Q: The target is 50S ribosomal protein L30 from Candidatus Woesearchaeota archaeon: MMAKKITKDVSAEIKGLLKEGKLVIGTSSVLKGLRSGRISRVFVSSNCPADVKEDIDNYSKLAGAEIVQLKYPNEELGDMCKKPFSISVLGVSKE

The starting antibody Fv, numbered sequentially along each chain, is: VH: QVQLVQSGAEVKKPGSSVKVSCKASGGTFNSKVIHWVRQAPGQGLEWIGRIILSSGTTNYNQKFKGRATITADKSTSTAYMELSSLRSEDTAVYYCARRQFSREVDKEYWGQGTLVTVSS VL: QIQLTQSPSSLSASVGDRVTITCSASSSLEYIYWYQQKPGKAPKAWIYYTDILESGVPSRFSGSGSGTDYTLTISSLQPEDFATYYCQQPSSIPNTFGGGTKVEIK

The two are predicted to dock like this:
């Protein structure tokens, strides 16, 4: 008897949000979106710089946004978003 | 009105050590990172290192390898930077910097600076 | 270590002038910070993450750029803007600053 595990595929979610135009890419854009209340969730890479992570934590608390700590390094997030650069932080636009 | 208050100016001989303090006052800072920066007379800014308070992790500019030690005491809201084996080129104003986040204020604060003069 | 080269090293300008300061990085960066410093005073954080103004910074200031090339612009210079401006890359160890740009009254 095998227990069926339902695993949320964060990679598929990120790629879907990218196609829908709801993904905010990069630290500056995410912080601006958090300050304006336009972001509901933030994805943070496994190797996000500590100062960036602290800023994201503080702004997300103030904005009431959910933080999702990823196991992917920022190089892999860059690849997922089809960017030639590393991405430490992604945001989900509220619409 | 939070602020960072640093210890007073010091005159040191070559080969000695100095320990500069940086105390949060007028409230609590909610940031976990404290940076140390120095500025020699008439010169630009030079990063010394940082401490991440939650883990105690420190990172240093390799230029100061083995000479700089950054510590913190959470019970007194005070960070310290110690520089050993002082040389004349270590004459500078030493600053600490820390960020405060709130609905009203999102700002990086710097201490007033501590002049360390190294002369024989 | 990532080197930051600021240009110009100094400039003279009149009240009301548009001023642009550049910061060039030896390697591609995600963002930079800018600081303002007046003589005898501690630096003040001015712009972070390339283009976000610190609290209390007047809207005549703006930042822009990406990769290796960044700018700070003052749209209409005011008397209180005469200072030295430094760029900083805060993400790579060691953190590094540009050499500064002194903005002087003409």
């Amino acid at each position: 008897m095998m227990a069926k595990k339902i695993t949320k595929d964060v990679s598929a979610e990120i790629k879907g949000l990218l196609k829908e135009g709801k993904l905010v890419i990069g630290t500056s854009s995410v912080l601006k979106g958090l300050r304006s209340g336009r972001i509901s969730r933030v994805f943070v890479s496994s190797n996000c710089p500590a100062d960036v992570k602290e800023d994201i934590d503080n702004y997300s608390k103030l904005a009431g946004a959910e933080i999702v700590q990823l196991k992917y390094p920022n190089e892999e997030l860059g690849d997922m978003c089809k960017k030639p650069f590393s991405i430490s932080v992604l945001g989900v636009s509220k619409e | 009105q939070v602020q960072l208050v640093q210890s007073g100016a010091e005159v040191k001989k070559p080969g000695s050590s100095v320990k500069v303090s940086c105390k949060a006052s007028g409230g609590t800072f909610n940031s976990k990172v404290i940076h140390w920066v120095r500025q020699a007379p008439g010169q630009g800014l030079e990063w010394i290192g940082r401490i991440i308070l939650s883990s105690g992790t420190t990172n240093y500019n390799q230029k100061f390898k083995g000479r700089a030690t950054i510590t913190a005491d959470k019970s007194t809201s005070t960070a310290y930077m110690e520089l050993s084996s002082l040389r004349s080129e270590d004459t500078a104003v030493y600053y600490c910097a820390r960020r405060q986040f709130s609905r009203e204020v999102d700002k990086e604060y710097w201490g007033q600076g501590t002049l360390v003069t190294v002369s024989s | 270590q990532i080197q930051l080269t600021q240009s110009p090293s100094s400039l003279s300008a009149s009240v009301g002038d548009r001023v642009t300061i550049t910061c060039s990085a030896s390697s591609s960066l995600e963002y930079i910070y800018w600081y303002q410093q007046k003589p005898g005073k501690a630096p003040k954080a001015w712009i972070y993450y390339t283009d976000i103004l610190e609290s209390g910074v007047p809207s005549r200031f703006s930042g822009s750029g990406s990769g290796t090339d960044y700018t700070l612009t003052i749209s209409s210079l005011q008397p209180e803007d005469f200072a030295t401006y430094y760029c900083q890359q805060p993400s790579s160890i060691p953190n590094t600053f540009g050499g500064g740009t002194k903005v002087e009254i003409k």

A: All structures and binding outcomes here are computed predictions, not measurements.

Q: Is R to Y at heavy position 99 likely to hurt the interaction?

A: Yes, it is predicted to hurt. In CDR-H3, heavy R99 forms a salt bridge with target D55, which neutral tyrosine cannot replace. That may explain the drop, but the candidate has no reliable pose.

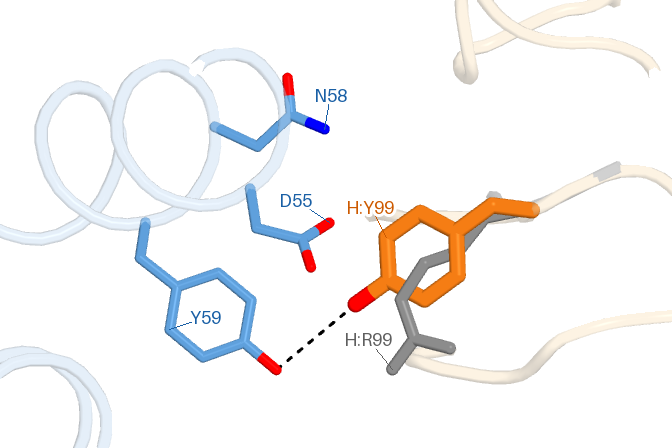
R to Y at heavy position 99, with the old side chain gray, the new one orange, and target D55, N58 and Y59 blue. Only one of the repeated predictions is pictured each time, with dashes for its possible hydrogen bonds; only those that persist from model to model count as bonds in the text.

Q: Do Y to L at light position 48 and Y to D at light position 49 improve, impair or maintain binding?

A: They impair predicted binding. Framework residue light Y48 hydrogen-bonds to target R35 and Y59. Light Y49, in CDR-L2, lies against target T27, S28, L31 and D55, hydrogen-bonding to S28 and D55. Losing both rings plausibly removes much of this surface, though the new arrangement is uncertain.

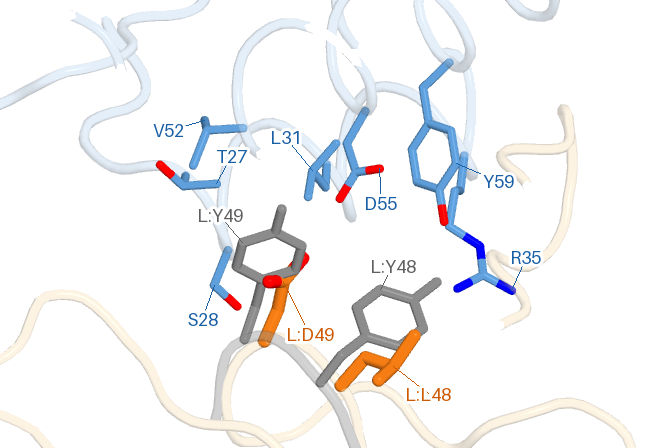
Y to L at light position 48 and Y to D at 49, overlaid on the earlier pose near target S28, R35 and D55.

Q: What happens with V to I at heavy position 33?

A: Predicted binding improves greatly, and this becomes the running best. In CDR-H1, valine touches target D51 and makes a backbone hydrogen bond to E54. Isoleucine rests against target A50, D51 and E54, suggesting that its extra carbon fits this helix better. Heavy S31 also gains a hydrogen bond to target E54, and heavy F101 reaches target L62.

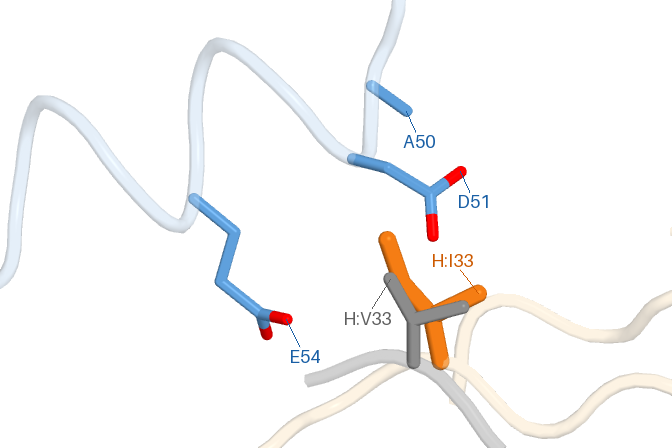
V to I at heavy position 33, with target A50, D51 and E54.

Q: Does Y to L at light position 31 leave affinity intact?

A: No, predicted affinity drops. This CDR-L1 residue trades contact with target V52 for T27, while light I52 loses its packing against target S28 and L31. That wider loosening may be the cost.

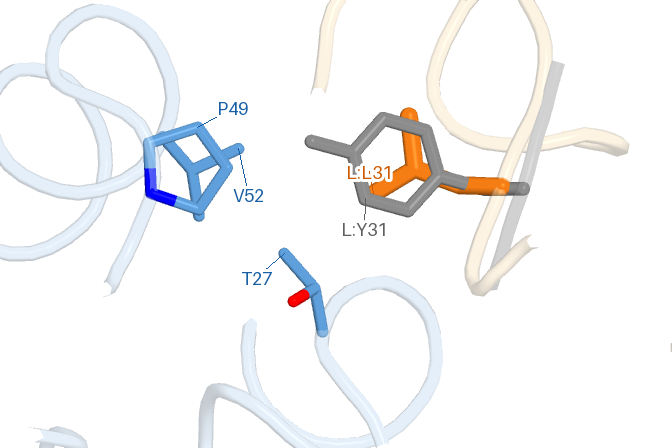
Y to L at light position 31, with target T27, P49 and V52.

Q: Would D to N at heavy position 106 with E to R at light position 30 hurt?

A: Yes, weaker binding is expected. Heavy N106, in CDR-H3, keeps aspartate's contacts with target Y59 but loses the salt bridge to R35. In CDR-L1, light E30 touches target I87 and hydrogen-bonds to S88, whereas arginine bonds to S86. Either substitution could be responsible.

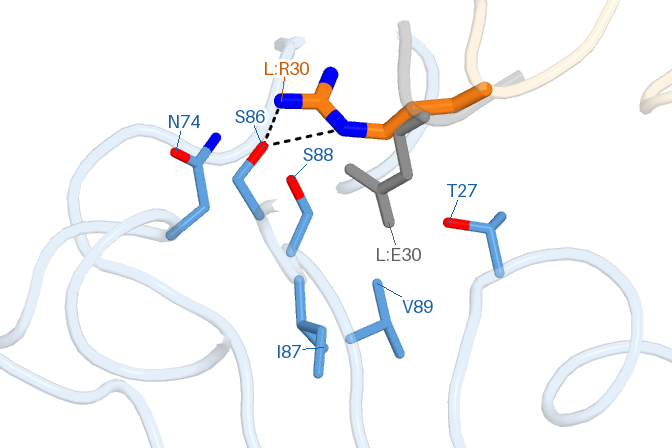
E to R at light position 30, with target S86, I87 and S88.

Q: Estimate the effect of L to R at heavy position 53.

A: Predicted binding is about the same, so the running best stays. Neither residue makes steady contact with the target from this CDR-H2 position.

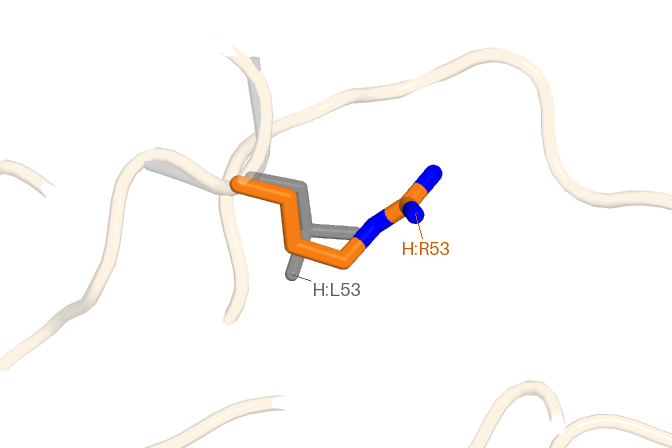
L to R at heavy position 53, with no target residue close enough to draw.

Q: What happens with F to H at heavy position 101?

A: Modelled binding is roughly unchanged, and phenylalanine stays. It sits against target N58, Y59 and L62, while histidine meets D55 and N58. Another flat ring apparently serves at this CDR-H3 position.

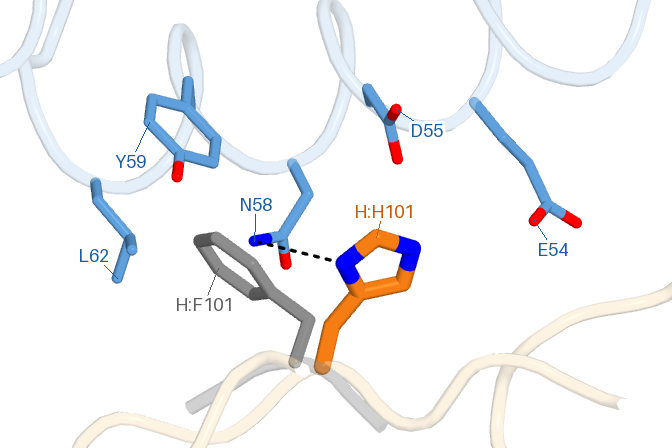
F to H at heavy position 101, with target D55, N58, Y59 and L62.

Q: Do R to N at heavy position 99 and F to Y at heavy position 101 preserve affinity?

A: No, predicted affinity falls sharply, and no dependable pose emerges. Asparagine lacks the charge that pairs with target D55, and tyrosine adds a hydroxyl to the ring facing target N58, Y59 and L62. Their effects cannot be separated.

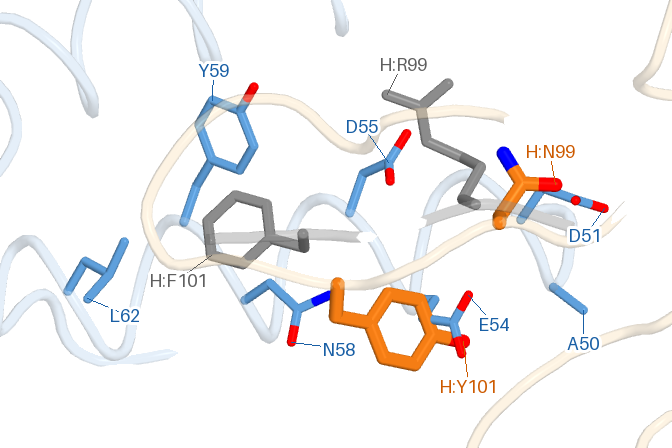
R to N at heavy position 99 and F to Y at 101, overlaid on the earlier pose near target D55, N58 and Y59.

Q: Are E to N at light position 30 and I to L at light position 52 likely to hurt?

A: Yes, predicted binding is far weaker. Leucine, in CDR-L2, keeps isoleucine's contacts with target S28, L31 and K32, but the shorter, neutral light N30 lets go of target I87 and S88. Heavy R99 also trades its salt bridge with target D55 for a hydrogen bond to Y59. These losses may contribute, though neither substitution is isolated.

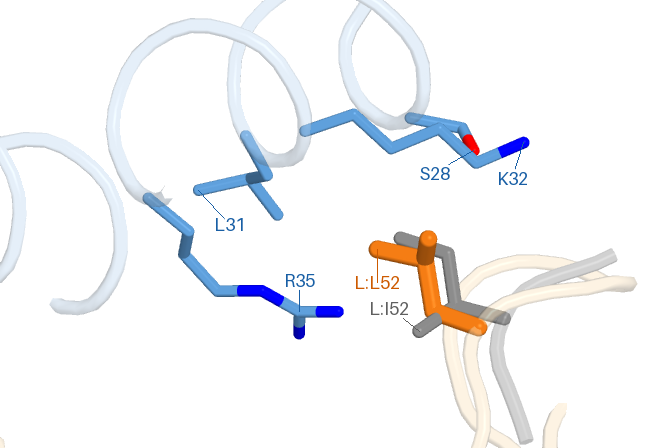
I to L at light position 52, with target S28, L31 and K32.

Q: Does F to G at heavy position 101 improve, impair or maintain binding?

A: It severely impairs predicted binding, leaving the binder's placement uncertain. Glycine has no side chain to cover target N58, Y59 and L62, and may also make the loop floppier.

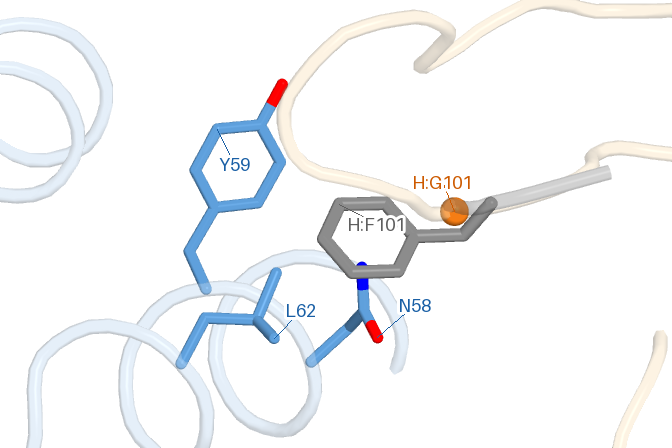
F to G at heavy position 101, with target N58, Y59 and L62.

Q: What happens with K to P at heavy position 32?

A: Computed binding gets much weaker. In CDR-H1, the backbone of heavy K32 hydrogen-bonds to target E54. Proline only touches E54, and heavy I33 loses its contact there. Proline's rigidity and lack of a backbone NH are plausible causes.

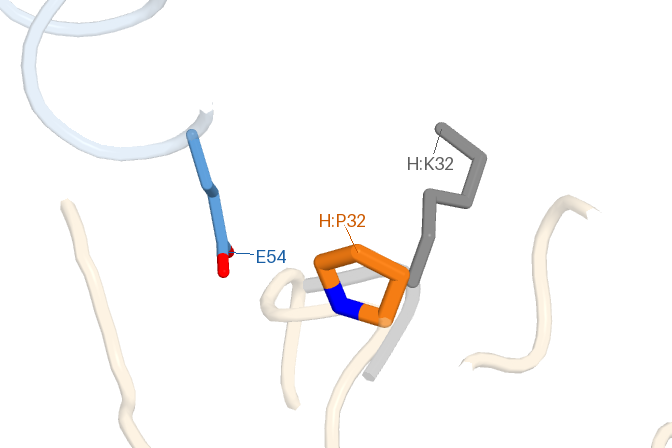
K to P at heavy position 32, with target E54.

Q: Do F to M at heavy position 101 and D to S at light position 51 leave affinity intact?

A: No, predicted affinity drops steeply. Methionine touches target D55 and N58, giving up Y59 and L62. In CDR-L2, serine keeps aspartate's hydrogen bond to target S28 but reduces the salt bridge with target K32 to a hydrogen bond. Histidine at heavy 101 tolerates the same packing shift, so the missing ring, the missing charge or both may matter.

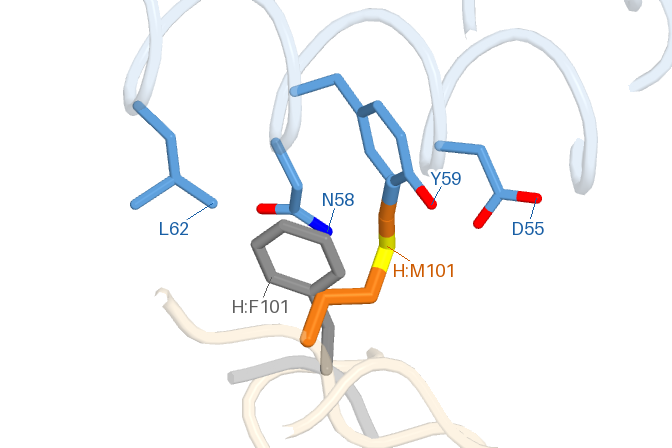
F to M at heavy position 101, with target D55, N58, Y59 and L62.

Q: Is I to H at heavy position 33 likely to hurt?

A: Yes, it is predicted to. Histidine keeps the contacts with target A50, D51 and E54 and adds a hydrogen bond to D51, so contacts alone do not explain the loss.

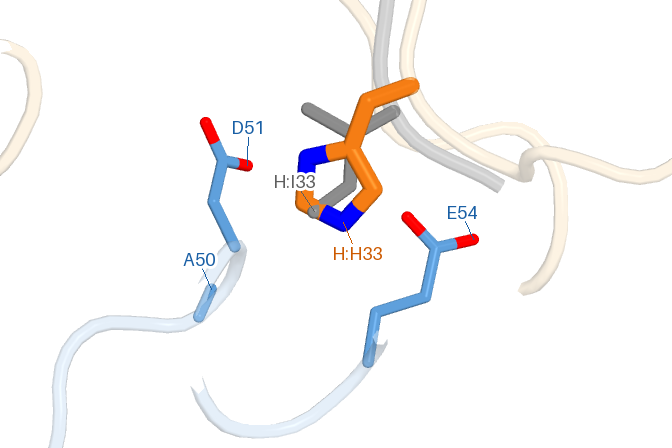
I to H at heavy position 33, with target A50, D51 and E54.

Q: Estimate the effect of P to K at light position 90.

A: It improves predicted binding and joins the running best. Proline, in CDR-L3, has no lasting target contact, whereas lysine just grazes target P49 and D51. A positive charge near that aspartate may help, as may freeing the backbone. Elsewhere, heavy F101 exchanges target L62 for D55, and light Y31 gains target T27.

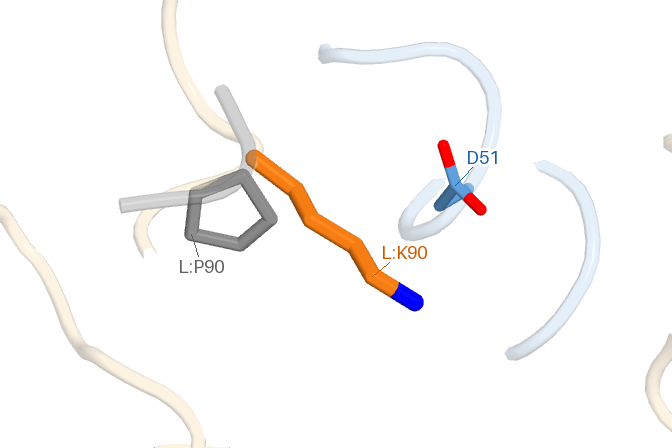
P to K at light position 90, with target D51.

Q: What happens with I to V at heavy position 52 and R to E at heavy position 99?

A: Modelled binding gets far weaker, with no trustworthy pose. Heavy I52, in CDR-H2, only brushes target A50 beforehand. Glutamate replaces the positive partner of target D55 with a like charge, so repulsion is plausible, though valine's share is unknown.

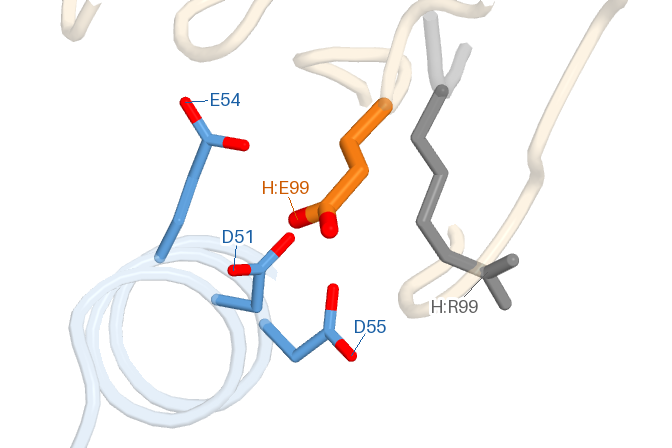
R to E at heavy position 99, overlaid on the earlier pose near target D51, E54 and D55.

Q: Do S to N at heavy position 31 and Y to S at light position 31 leave affinity unchanged?

A: No, predicted affinity increases, and both enter the running best. In CDR-H1, heavy S31 hydrogen-bonds to target E54, while the longer asparagine lies against E54 and bonds to D55. Light S31 gives up tyrosine's contacts with target T27 and V52. Light Y48 gains a hydrogen bond to target Y59, and heavy R99 loses its salt bridge, which appears dispensable here. Neither substitution can be credited alone.

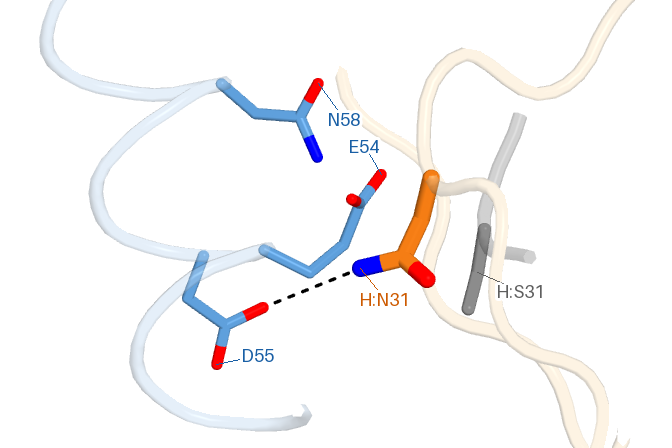
S to N at heavy position 31, with target E54, D55 and N58.

Q: On this background, would I to H at heavy position 33 hurt?

A: Yes, weaker binding is expected. Histidine again keeps isoleucine's contacts and bonds to target D51, but heavy N31 loses its bond to target D55 and light K90 its contact with target D51. The polar ring may fit less well and disturb its neighbours.

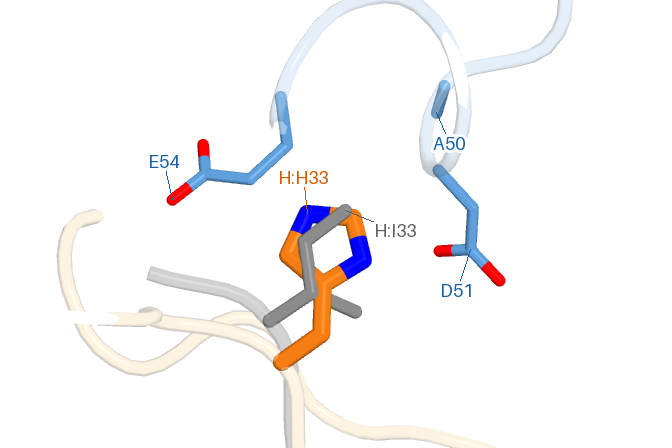
I to H at heavy position 33, beside target A50, D51 and E54.

Q: Which candidate ranks best overall?

A: The one combining S to N at heavy position 31, V to I at heavy position 33, Y to S at light position 31 and P to K at light position 90. It is predicted to bind far better than the start, with a confidently modelled interface.

Its sequence is: VH: QVQLVQSGAEVKKPGSSVKVSCKASGGTFNNKIIHWVRQAPGQGLEWIGRIILSSGTTNYNQKFKGRATITADKSTSTAYMELSSLRSEDTAVYYCARRQFSREVDKEYWGQGTLVTVSS VL: QIQLTQSPSSLSASVGDRVTITCSASSSLESIYWYQQKPGKAPKAWIYYTDILESGVPSRFSGSGSGTDYTLTISSLQPEDFATYYCQQKSSIPNTFGGGTKVEIK

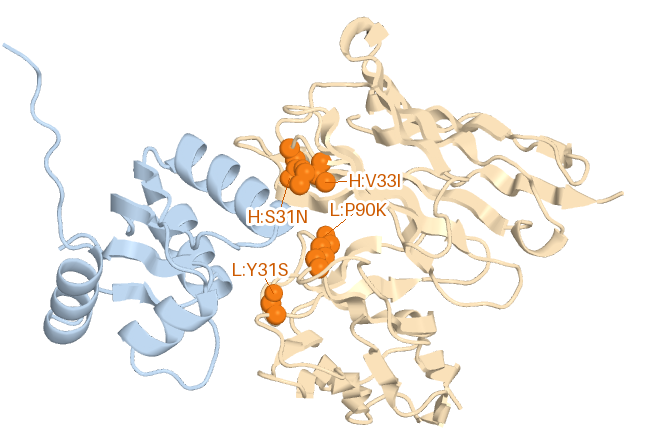
The final complex, with the target pale blue, the binder pale orange and side chains differing from the start as orange spheres.

Q: What does this target want from a binder?

A: The predictions favor hydrogen-bond donors, positive charges and close packing along its acidic helix. Heavy H35, heavy R50 and light K90 meet target D51, the heavy K32 backbone holds target E54, and heavy N31 and light Y49 bond to target D55. Packing favors isoleucine at heavy 33 and a ring at heavy 101, against target N58.

Around that core, they favor keeping light Y48 and heavy D106 by target Y59, light Y49 and I52 against target L31, and acids at light 30 and 51 for target S88 and K32 respectively, though this evidence comes from paired substitutions.

They disfavor proline at heavy 32, histidine at heavy 33, glycine at heavy 101 and leucine at light 31. They also favor keeping heavy R99: although its salt bridge is absent from the final model, every candidate replacing it ranks lower.